# Substitutions in a minibinder against a plant ankyrin repeat

The target was an ankyrin repeat sequence from *Cinnamomum micranthum* f. *kanehirae*. Its binding site combined a hydrophobic patch, accessible loop backbone and several charged residues.

Target sequence: MKDMDERLYEAAIRGDVEKLLDLLNEDALKKADEPFLDRVMRNCIGKDNPLHLGALFGHNEFVREISSRKPEFACQLNSKGLSPLHLAAERGHVLVVKVLLETNADVCFVRDRDGRIPLQLAVIKGRVEVIEELVKAKNITAWLLTDEREPILHFCAKHDQFDALKKLVSLVKDDGFVRLKDNSDNTILHLLSAKKQIKEERRDEEEEEEKEKQEEESLDFIP

Starting 83-residue binder: MSEEDEEGVMLVFDKPTPKGKIRVDMEFVFYKNQLKYVRVEIGGEKKEYKSKEEQIKLLKKAKKNMSKFQKEVVKEILKNLEK

Predicted starting complex, target first:
Amino acid sequence: MKDMDERLYEAAIRGDVEKLLDLLNEDALKKADEPFLDRVMRNCIGKDNPLHLGALFGHNEFVREISSRKPEFACQLNSKGLSPLHLAAERGHVLVVKVLLETNADVCFVRDRDGRIPLQLAVIKGRVEVIEELVKAKNITAWLLTDEREPILHFCAKHDQFDALKKLVSLVKDDGFVRLKDNSDNTILHLLSAKKQIKEERRDEEEEEEKEKQEEESLDFIP
Amino acid sequence: MSEEDEEGVMLVFDKPTPKGKIRVDMEFVFYKNQLKYVRVEIGGEKKEYKSKEEQIKLLKKAKKNMSKFQKEVVKEILKNLEK
């Protein structure tokens, strides 16, 4: 026989809102001293809670139901120091991101064990729609430096996320934003120019190798 | 040790002078979500503002030279200082 916590865990993984509502109705009928969701929250300290699981798998309606009843779940960190918003942002679940920001936009400042806020995870993975929602909710997050003291545009270039870079420039529309420098006094334009030069050198090498193979093959059939 | 837990927000804007415009780099350094100091760089010279009163005075004066988006950033920071 599965207990209620195990059933909630399975419902969160599957996004099963009907199962969630069944569990909540059963709890209401029991009239226990501690509400079910309060006990779940206490038992999930340092672990994935139902919002973590719903966010990871993109179940925006399940996330909405839990968030409306117990918004404090959105502030809990799992064993990796990740909030539900970190997980949704990294995975690109933009509808879940919207729900979590409606619940508490301040979770966008939470840093994981690597020191990353949700916006930075979205940049690493190129989640352009998530980037837009996070910056709209809290503009200041686009101006936060990474732990390596990198502006966010430099971070985009470091991770080869040029669509994310373009989106951030179009969202912020600020001359100072594109004039930010890293610790080496490089602007984003300096970094982009260097990356273009490296790509052109690699392409030229590949073209030379292809020509050499074609010449060898044609010689084999000379009458 | 405490430097390892520091977070930064960096703004860049121009300040008008009688001879033109000069670049201002302004860094807000936070420790555990609290503003620790504001570092200002102008012409290679740096100054840190650690007192709450000096920070508020600096930011209210500097807002005149900032963009709309930078003003939103400063508004968020000032709200936390004036608590």

Below, residues numbered above 100 are the target's, and all others are the binder's. The binder's first strand paired with the backbone of Trp143 and Leu145, while its second helix lay against Ile140 and Trp143. All structures and outcomes here were computed, and none was measured in an assay.

## Glu7 to Trp and Val9 to Trp

Tryptophan replaced two first-strand residues: Glu7, which formed a salt bridge with target Arg111, and Val9, which touched Ile140, Trp143 and Leu144. Per the model, the pair probably impaired recognition severely.

The binder shifted. Trp7 met Arg111 and Leu144 without the salt bridge, and Trp9 lost Trp143, suggesting that the strand could not seat both bulky rings.

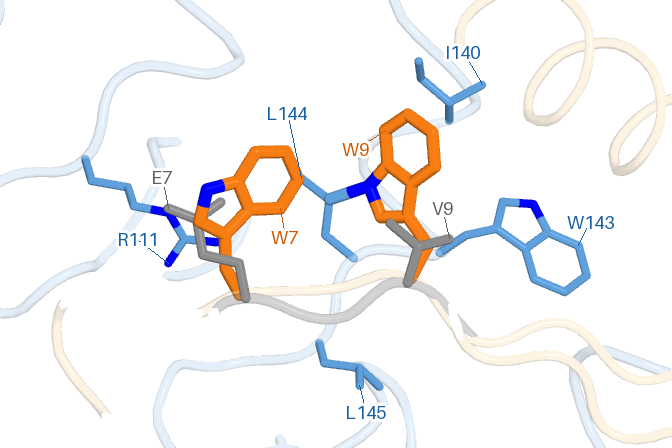
Val9 to Trp and Glu7 to Trp (old side chains gray, new orange) near target Arg111, Ile140 and Leu144 (blue), with the old binder overlaid on the new pose. Each close-up shows one of several predicted models, with close polar atoms joined by dashes; the description keeps to bonds found in a majority of the models.

## Arg23 to Lys, Phe69 to His and Gln70 to Arg

Arg23, on the second strand, hydrogen-bonded to the backbone of target Arg179. On the second helix, Phe69 touched Val172 and Lys173, while Gln70 touched Trp143 and hydrogen-bonded to Asp174. The variant was predicted to engage the target far less strongly than the starting design did.

In a shifted pose, His69 hydrogen-bonded to Trp143 and Arg70 paired with Asp174. These gains apparently could not offset losing the Arg179 backbone bond and the packing at position 70.

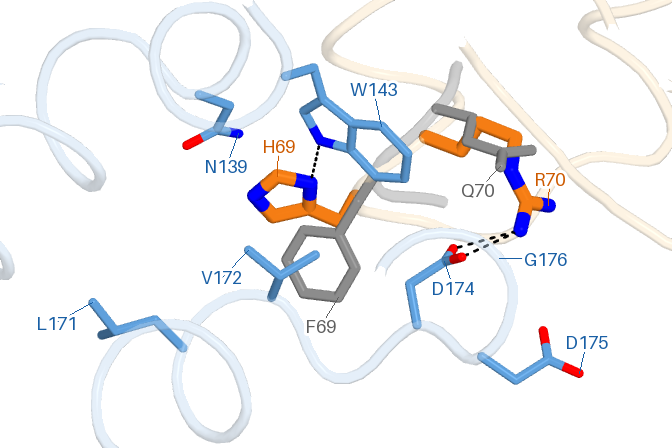
Phe69 to His and Gln70 to Arg near target Trp143, Val172 and Asp174.

## Gly8 to Met, Met10 to Tyr and Val12 to Gln

Gly8 and Met10 made the backbone bonds to target Leu145 and Trp143, and both Met10 and Val12 rested against Leu180. The prediction was a much worse binder.

No reliable pose emerged to explain this, though added bulk and polarity may have disrupted the strand's fit.

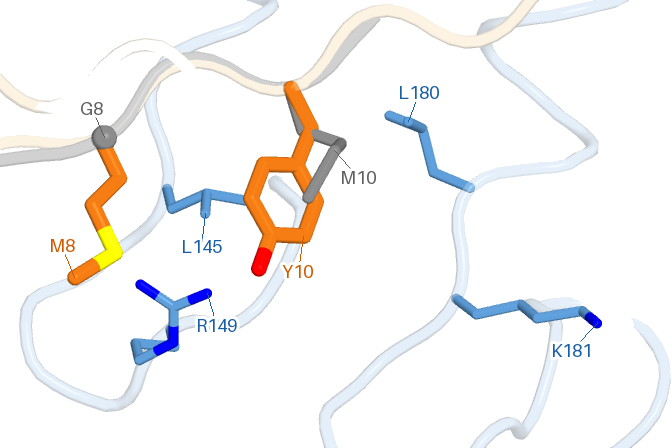
Met10 to Tyr and Gly8 to Met, overlaid on the earlier pose, near target Leu145 and Leu180.

## Met10 to Ser, Leu11 to Arg and Val73 to Ala

Met10 lay against target Leu145 and Leu180, Leu11 against Trp143, and the helical Val73 against Ile140 and Trp143. With all three replaced, computed binding came out far weaker than for the starting design.

The binder again could not be placed reliably. Removing so much hydrophobic surface was a plausible cause.

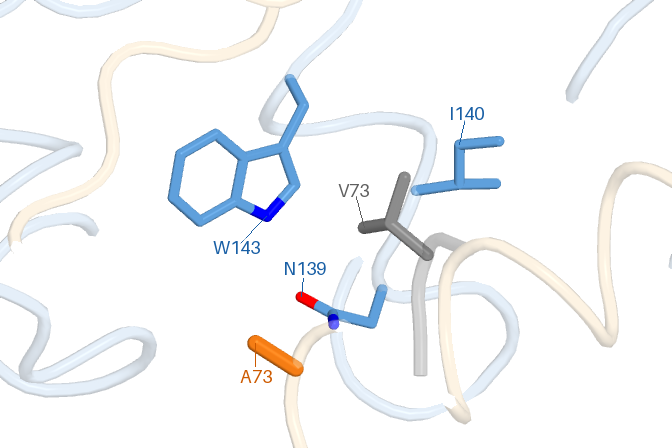
Val73 to Ala, overlaid on the earlier pose, near target Asn139, Ile140 and Trp143.

## Glu3 to Lys, Gly8 to Val and Val9 to Ala

The loop residue Glu3 had no lasting target contact, Gly8 offered Leu145 only its backbone, and Val9 touched Ile140, Trp143 and Leu144. Per the model, these substitutions probably enhanced recognition, and all three were carried forward.

The pose shifted, with Lys3 still free. Val8 kept the backbone bond and added packing against Leu145, while Ala9 touched Trp143. Moving bulk from position 9 to 8 may have let the strand settle better.

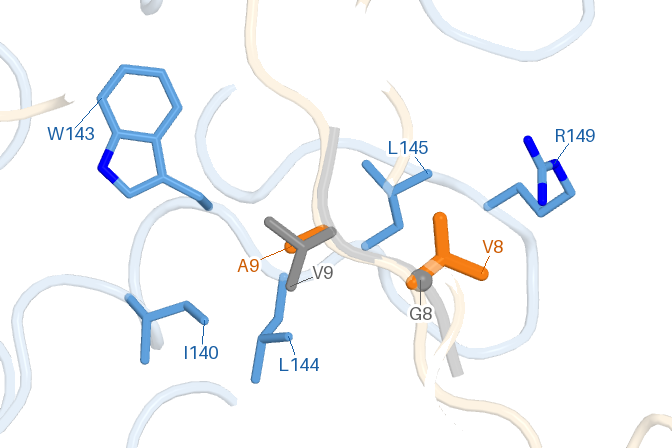
Val9 to Ala and Gly8 to Val near target Ile140, Trp143 and Leu145.

## Glu7 to Met, Val8 to Ala and Ala9 to Asp

These consecutive strand residues touched target Arg111, Leu145 and Trp143, respectively. The modelled variant engaged the target far less strongly than the best design so far did.

Met7 reached Leu144, but Ala8 lost its packing against Leu145. Asp9 hydrogen-bonded to the Leu144 backbone, probably too little compensation for placing a charge among hydrophobic side chains.

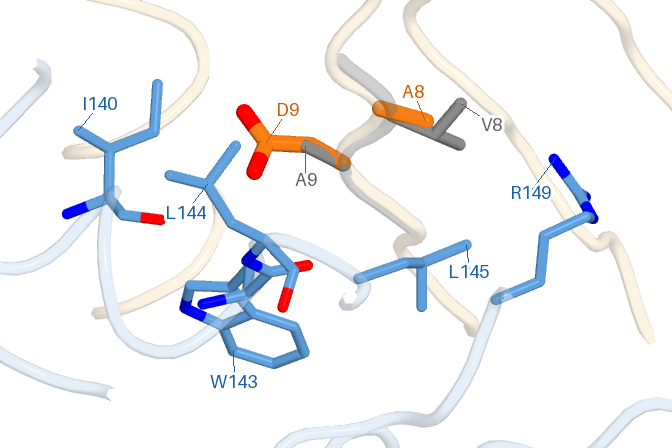
Val8 to Ala and Ala9 to Asp near target Ile140, Trp143, Leu144 and Leu145.

## Phe30 to Leu, Phe69 to Glu and Gln70 to Ile

Phe30, on the second strand, touched target Ile140, Phe69 touched Val172 and Lys173, and Gln70 hydrogen-bonded to Asp174. Replacing them gave a worse predicted binder.

The pose moved, Leu30 fell out of contact, and Glu69 lay against the similarly charged Asp174. Ile70 kept its packing but lacked an amide for the hydrogen bond. Any of these could have contributed.

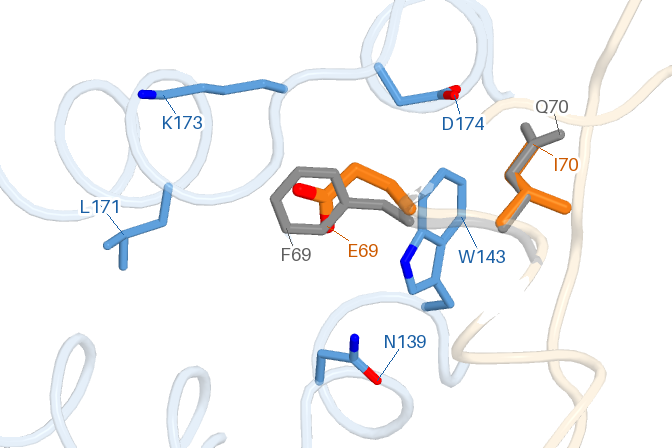
Phe69 to Glu and Gln70 to Ile near target Trp143 and Asp174, with the old binder overlaid on the new pose.

## Glu4 to Lys, Leu11 to Phe and Phe30 to Met

The loop backbone at Glu4 hydrogen-bonded to target Arg111, Leu11 touched Trp143, and Phe30 touched Ile140. With these substitutions, predicted binding came out about equal to the best design so far, and they were not kept.

Each replacement retained its partner, although some packing elsewhere lapsed. Positions 11 and 30 seemed to tolerate these alternative hydrophobic shapes.

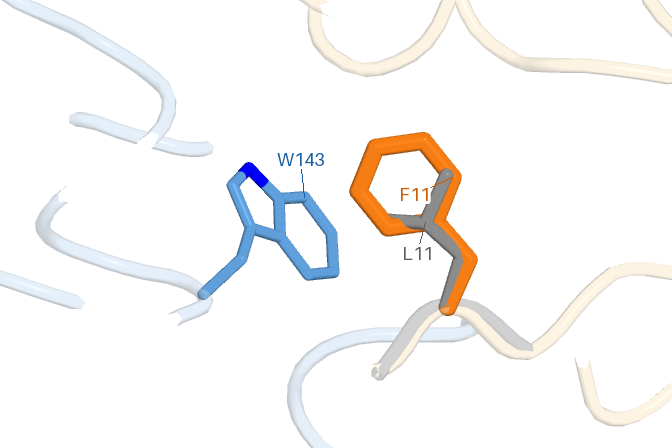
Leu11 to Phe beside target Trp143.

## Glu6 to Gln, Ala9 to Thr and Val73 to Ile

Glu6, on the first strand, grazed target Arg111, Ala9 touched Trp143, and Val73 touched Asn139, Ile140 and Trp143. Per the model, the substitutions probably impaired recognition greatly.

Thr9 and Ile73 both met Ile140 and Trp143, but the backbone bond between Met10 and Trp143 disappeared, as did the salt bridge between Glu76 and Lys138. Even modest extra bulk may have wedged the surfaces apart.

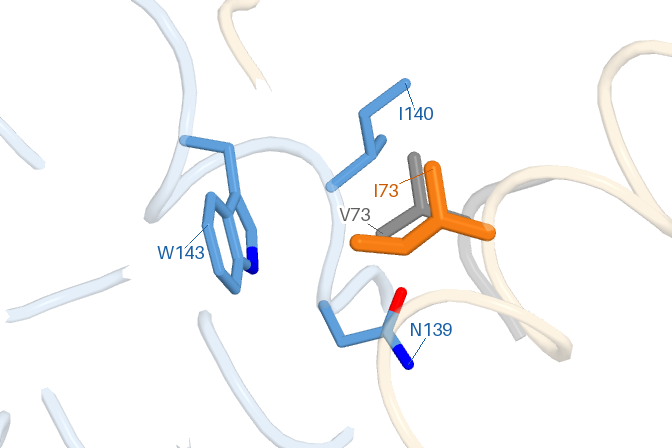
Val73 to Ile near target Asn139, Ile140 and Trp143.

## Glu7 to Asp and Arg23 to Gln

Glu7 rested against target Arg111, while Arg23 bonded to the Arg179 backbone near the positive charges of Arg179 and Lys181. The variant was predicted to engage the target about as strongly as the best design so far did, and was set aside.

Asp7 formed a salt bridge with Arg111, and Gln23 hydrogen-bonded to Arg179. Reduced repulsion may have balanced the lost packing against Lys181.

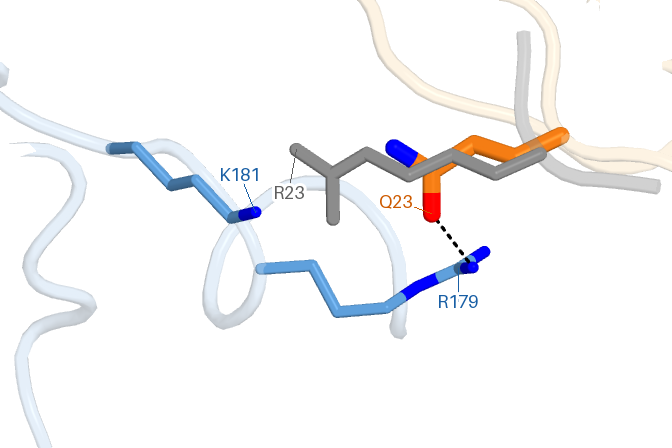
Arg23 to Gln near target Arg179 and Lys181.

## Ala9 to Phe, Leu11 to Phe and Arg23 to Tyr

Aromatic residues replaced Ala9 and Leu11, both against target Trp143, and Arg23, bonded to the Arg179 backbone. The computed result was a much worse binder.

Tyr23 kept that bond, and both phenylalanines touched Ile140 and Trp143, yet Met10 lost its backbone bond. Because Phe11 had been tolerated earlier, crowding by Phe9 seemed the likelier cause.

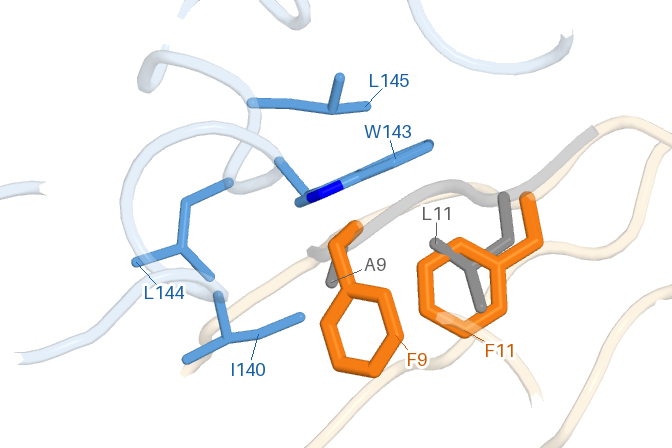
Ala9 to Phe and Leu11 to Phe near target Ile140, Trp143 and Leu144.

## Glu4 to Lys, Glu6 to Arg and Phe69 to Glu

Glu4 and Glu6 lay by target Arg111, while Phe69 touched Val172 and Lys173 and made a backbone hydrogen bond to Asn139. With these substitutions, predicted binding came out stronger than for the best design so far, and all three were carried forward.

Lys4 touched Arg113, Arg6 approached the like-charged Arg149, and Glu69 retained only Val172. These contacts did not explain the gain.

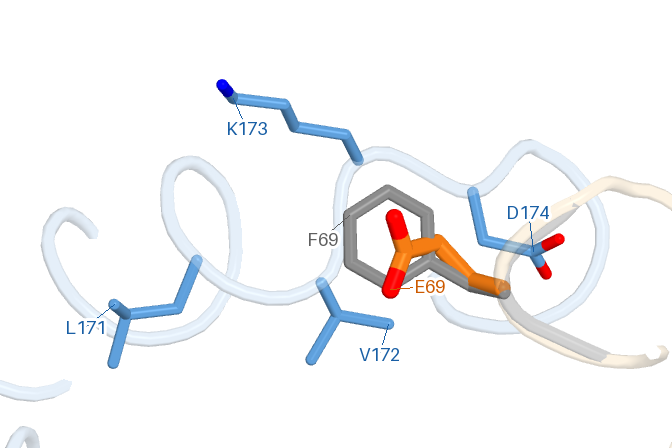
Phe69 to Glu near target Val172, Lys173 and Asp174, with the old binder overlaid on the new pose.

## Ala9 to Phe and Glu45 to Asp

Ala9 now touched target Ile140 and Trp143, whereas Glu45, on the fourth strand, had no consistent partner. Per the model, this pair probably impaired recognition severely.

Phe9 reached Leu144, but Met10 again lost its backbone bond, and Phe30 left Ile140. Since Asp45 remained out of contact, the likely cause was the ring prying the first strand away.

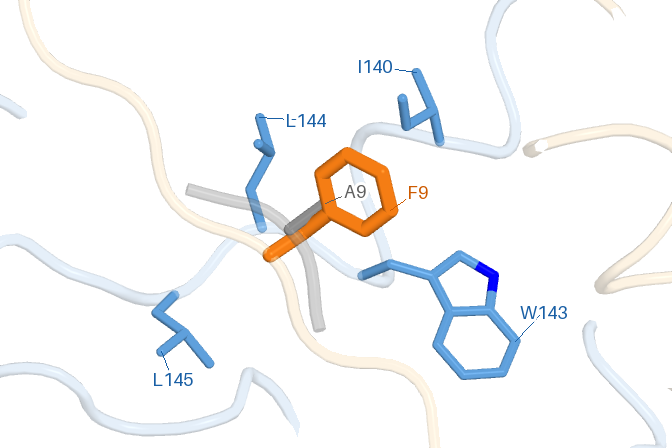
Ala9 to Phe near target Ile140, Trp143 and Leu144.

## Val24 to Leu and Glu72 to Ser

Val24, on the second strand, made no stable target contact, and the helical Glu72 only brushed Asn139. The modelled variant engaged the target about as strongly as the best design so far did, and was not kept.

Leu24 stayed out of contact. Ser72 hydrogen-bonded to Asn139, perhaps merely replacing a bond to water.

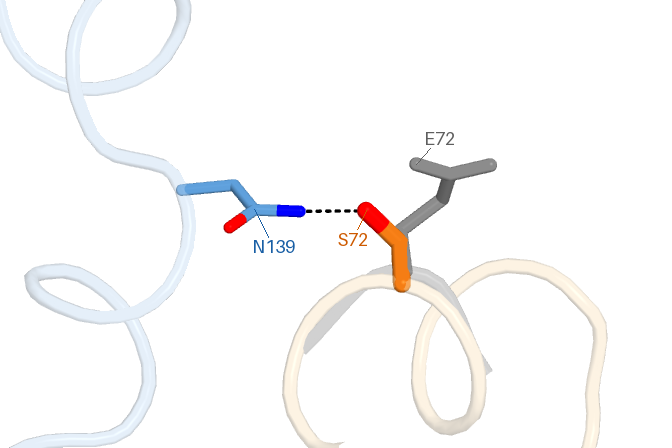
Glu72 to Ser beside target Asn139.

## Glu7 to Leu and Glu69 to Asn

Glu7 now rested against target Phe109, and Glu69 against Val172. Replacing them gave a better predicted binder, and both substitutions were kept.

Leu7 nestled among Phe109, Arg111 and Leu144, a largely nonpolar setting that plausibly suited leucine. Asn69 retained Val172 and hydrogen-bonded to Asn139 and Trp143. Either substitution, or both, could have supplied the gain.

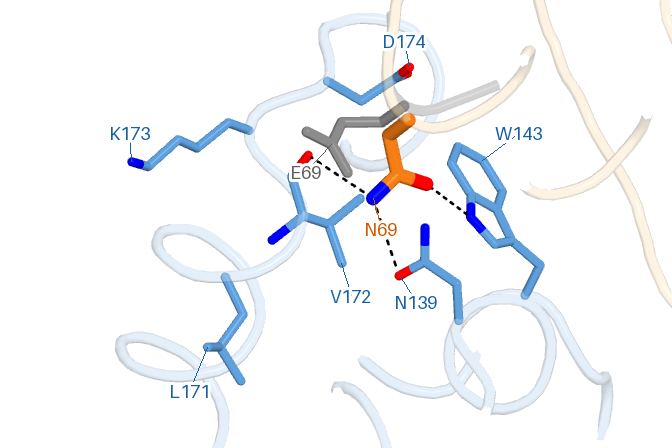
Glu69 to Asn near target Asn139, Trp143 and Val172.

## The combined substitutions

This last variant was the best overall, with predicted binding far better than at the start. It carried Glu3 to Lys, Glu4 to Lys, Glu6 to Arg, Glu7 to Leu, Gly8 to Val, Val9 to Ala and Phe69 to Asn.

Final sequence: MSKKDRLVAMLVFDKPTPKGKIRVDMEFVFYKNQLKYVRVEIGGEKKEYKSKEEQIKLLKKAKKNMSKNQKEVVKEILKNLEK

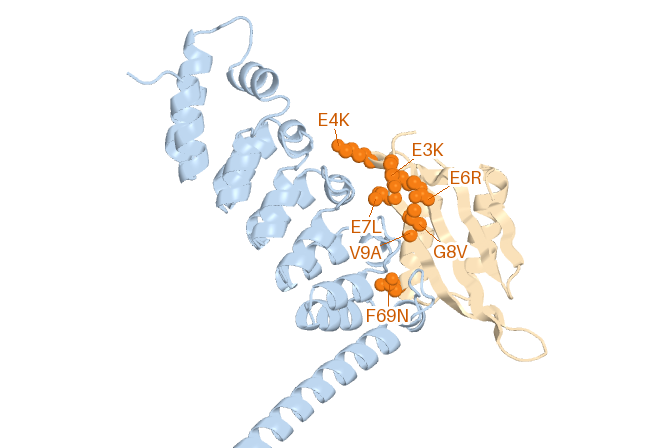
The final complex, with the target pale blue, the binder pale orange and side chains differing from the start as orange spheres.

The predictions favored a first strand whose positions 8 and 10 paired with the backbone of target Leu145 and Trp143. The preferred pattern was hydrophobic Leu7 and Val8, a small Ala9, and hydrophobic residues at 10 to 12. On the second helix, they favored neutral amides at 69 and 70 for hydrogen bonds to Asn139, Trp143 and Asp174, with Val73 retained against Ile140. Positions 23 and 30 appeared more flexible, accepting glutamine beside Arg179 and methionine beside Ile140. Binder Asp14, Glu27 and Glu76 formed salt bridges with Arg179, Arg149 and Lys138, but were never varied.

Because substitutions always came in groups, these preferences remained inferences. The predictions argued against stripping hydrophobic side chains from the interface and, most consistently, against anything larger than alanine at position 9, where extra side-chain contact often came at the expense of backbone pairing.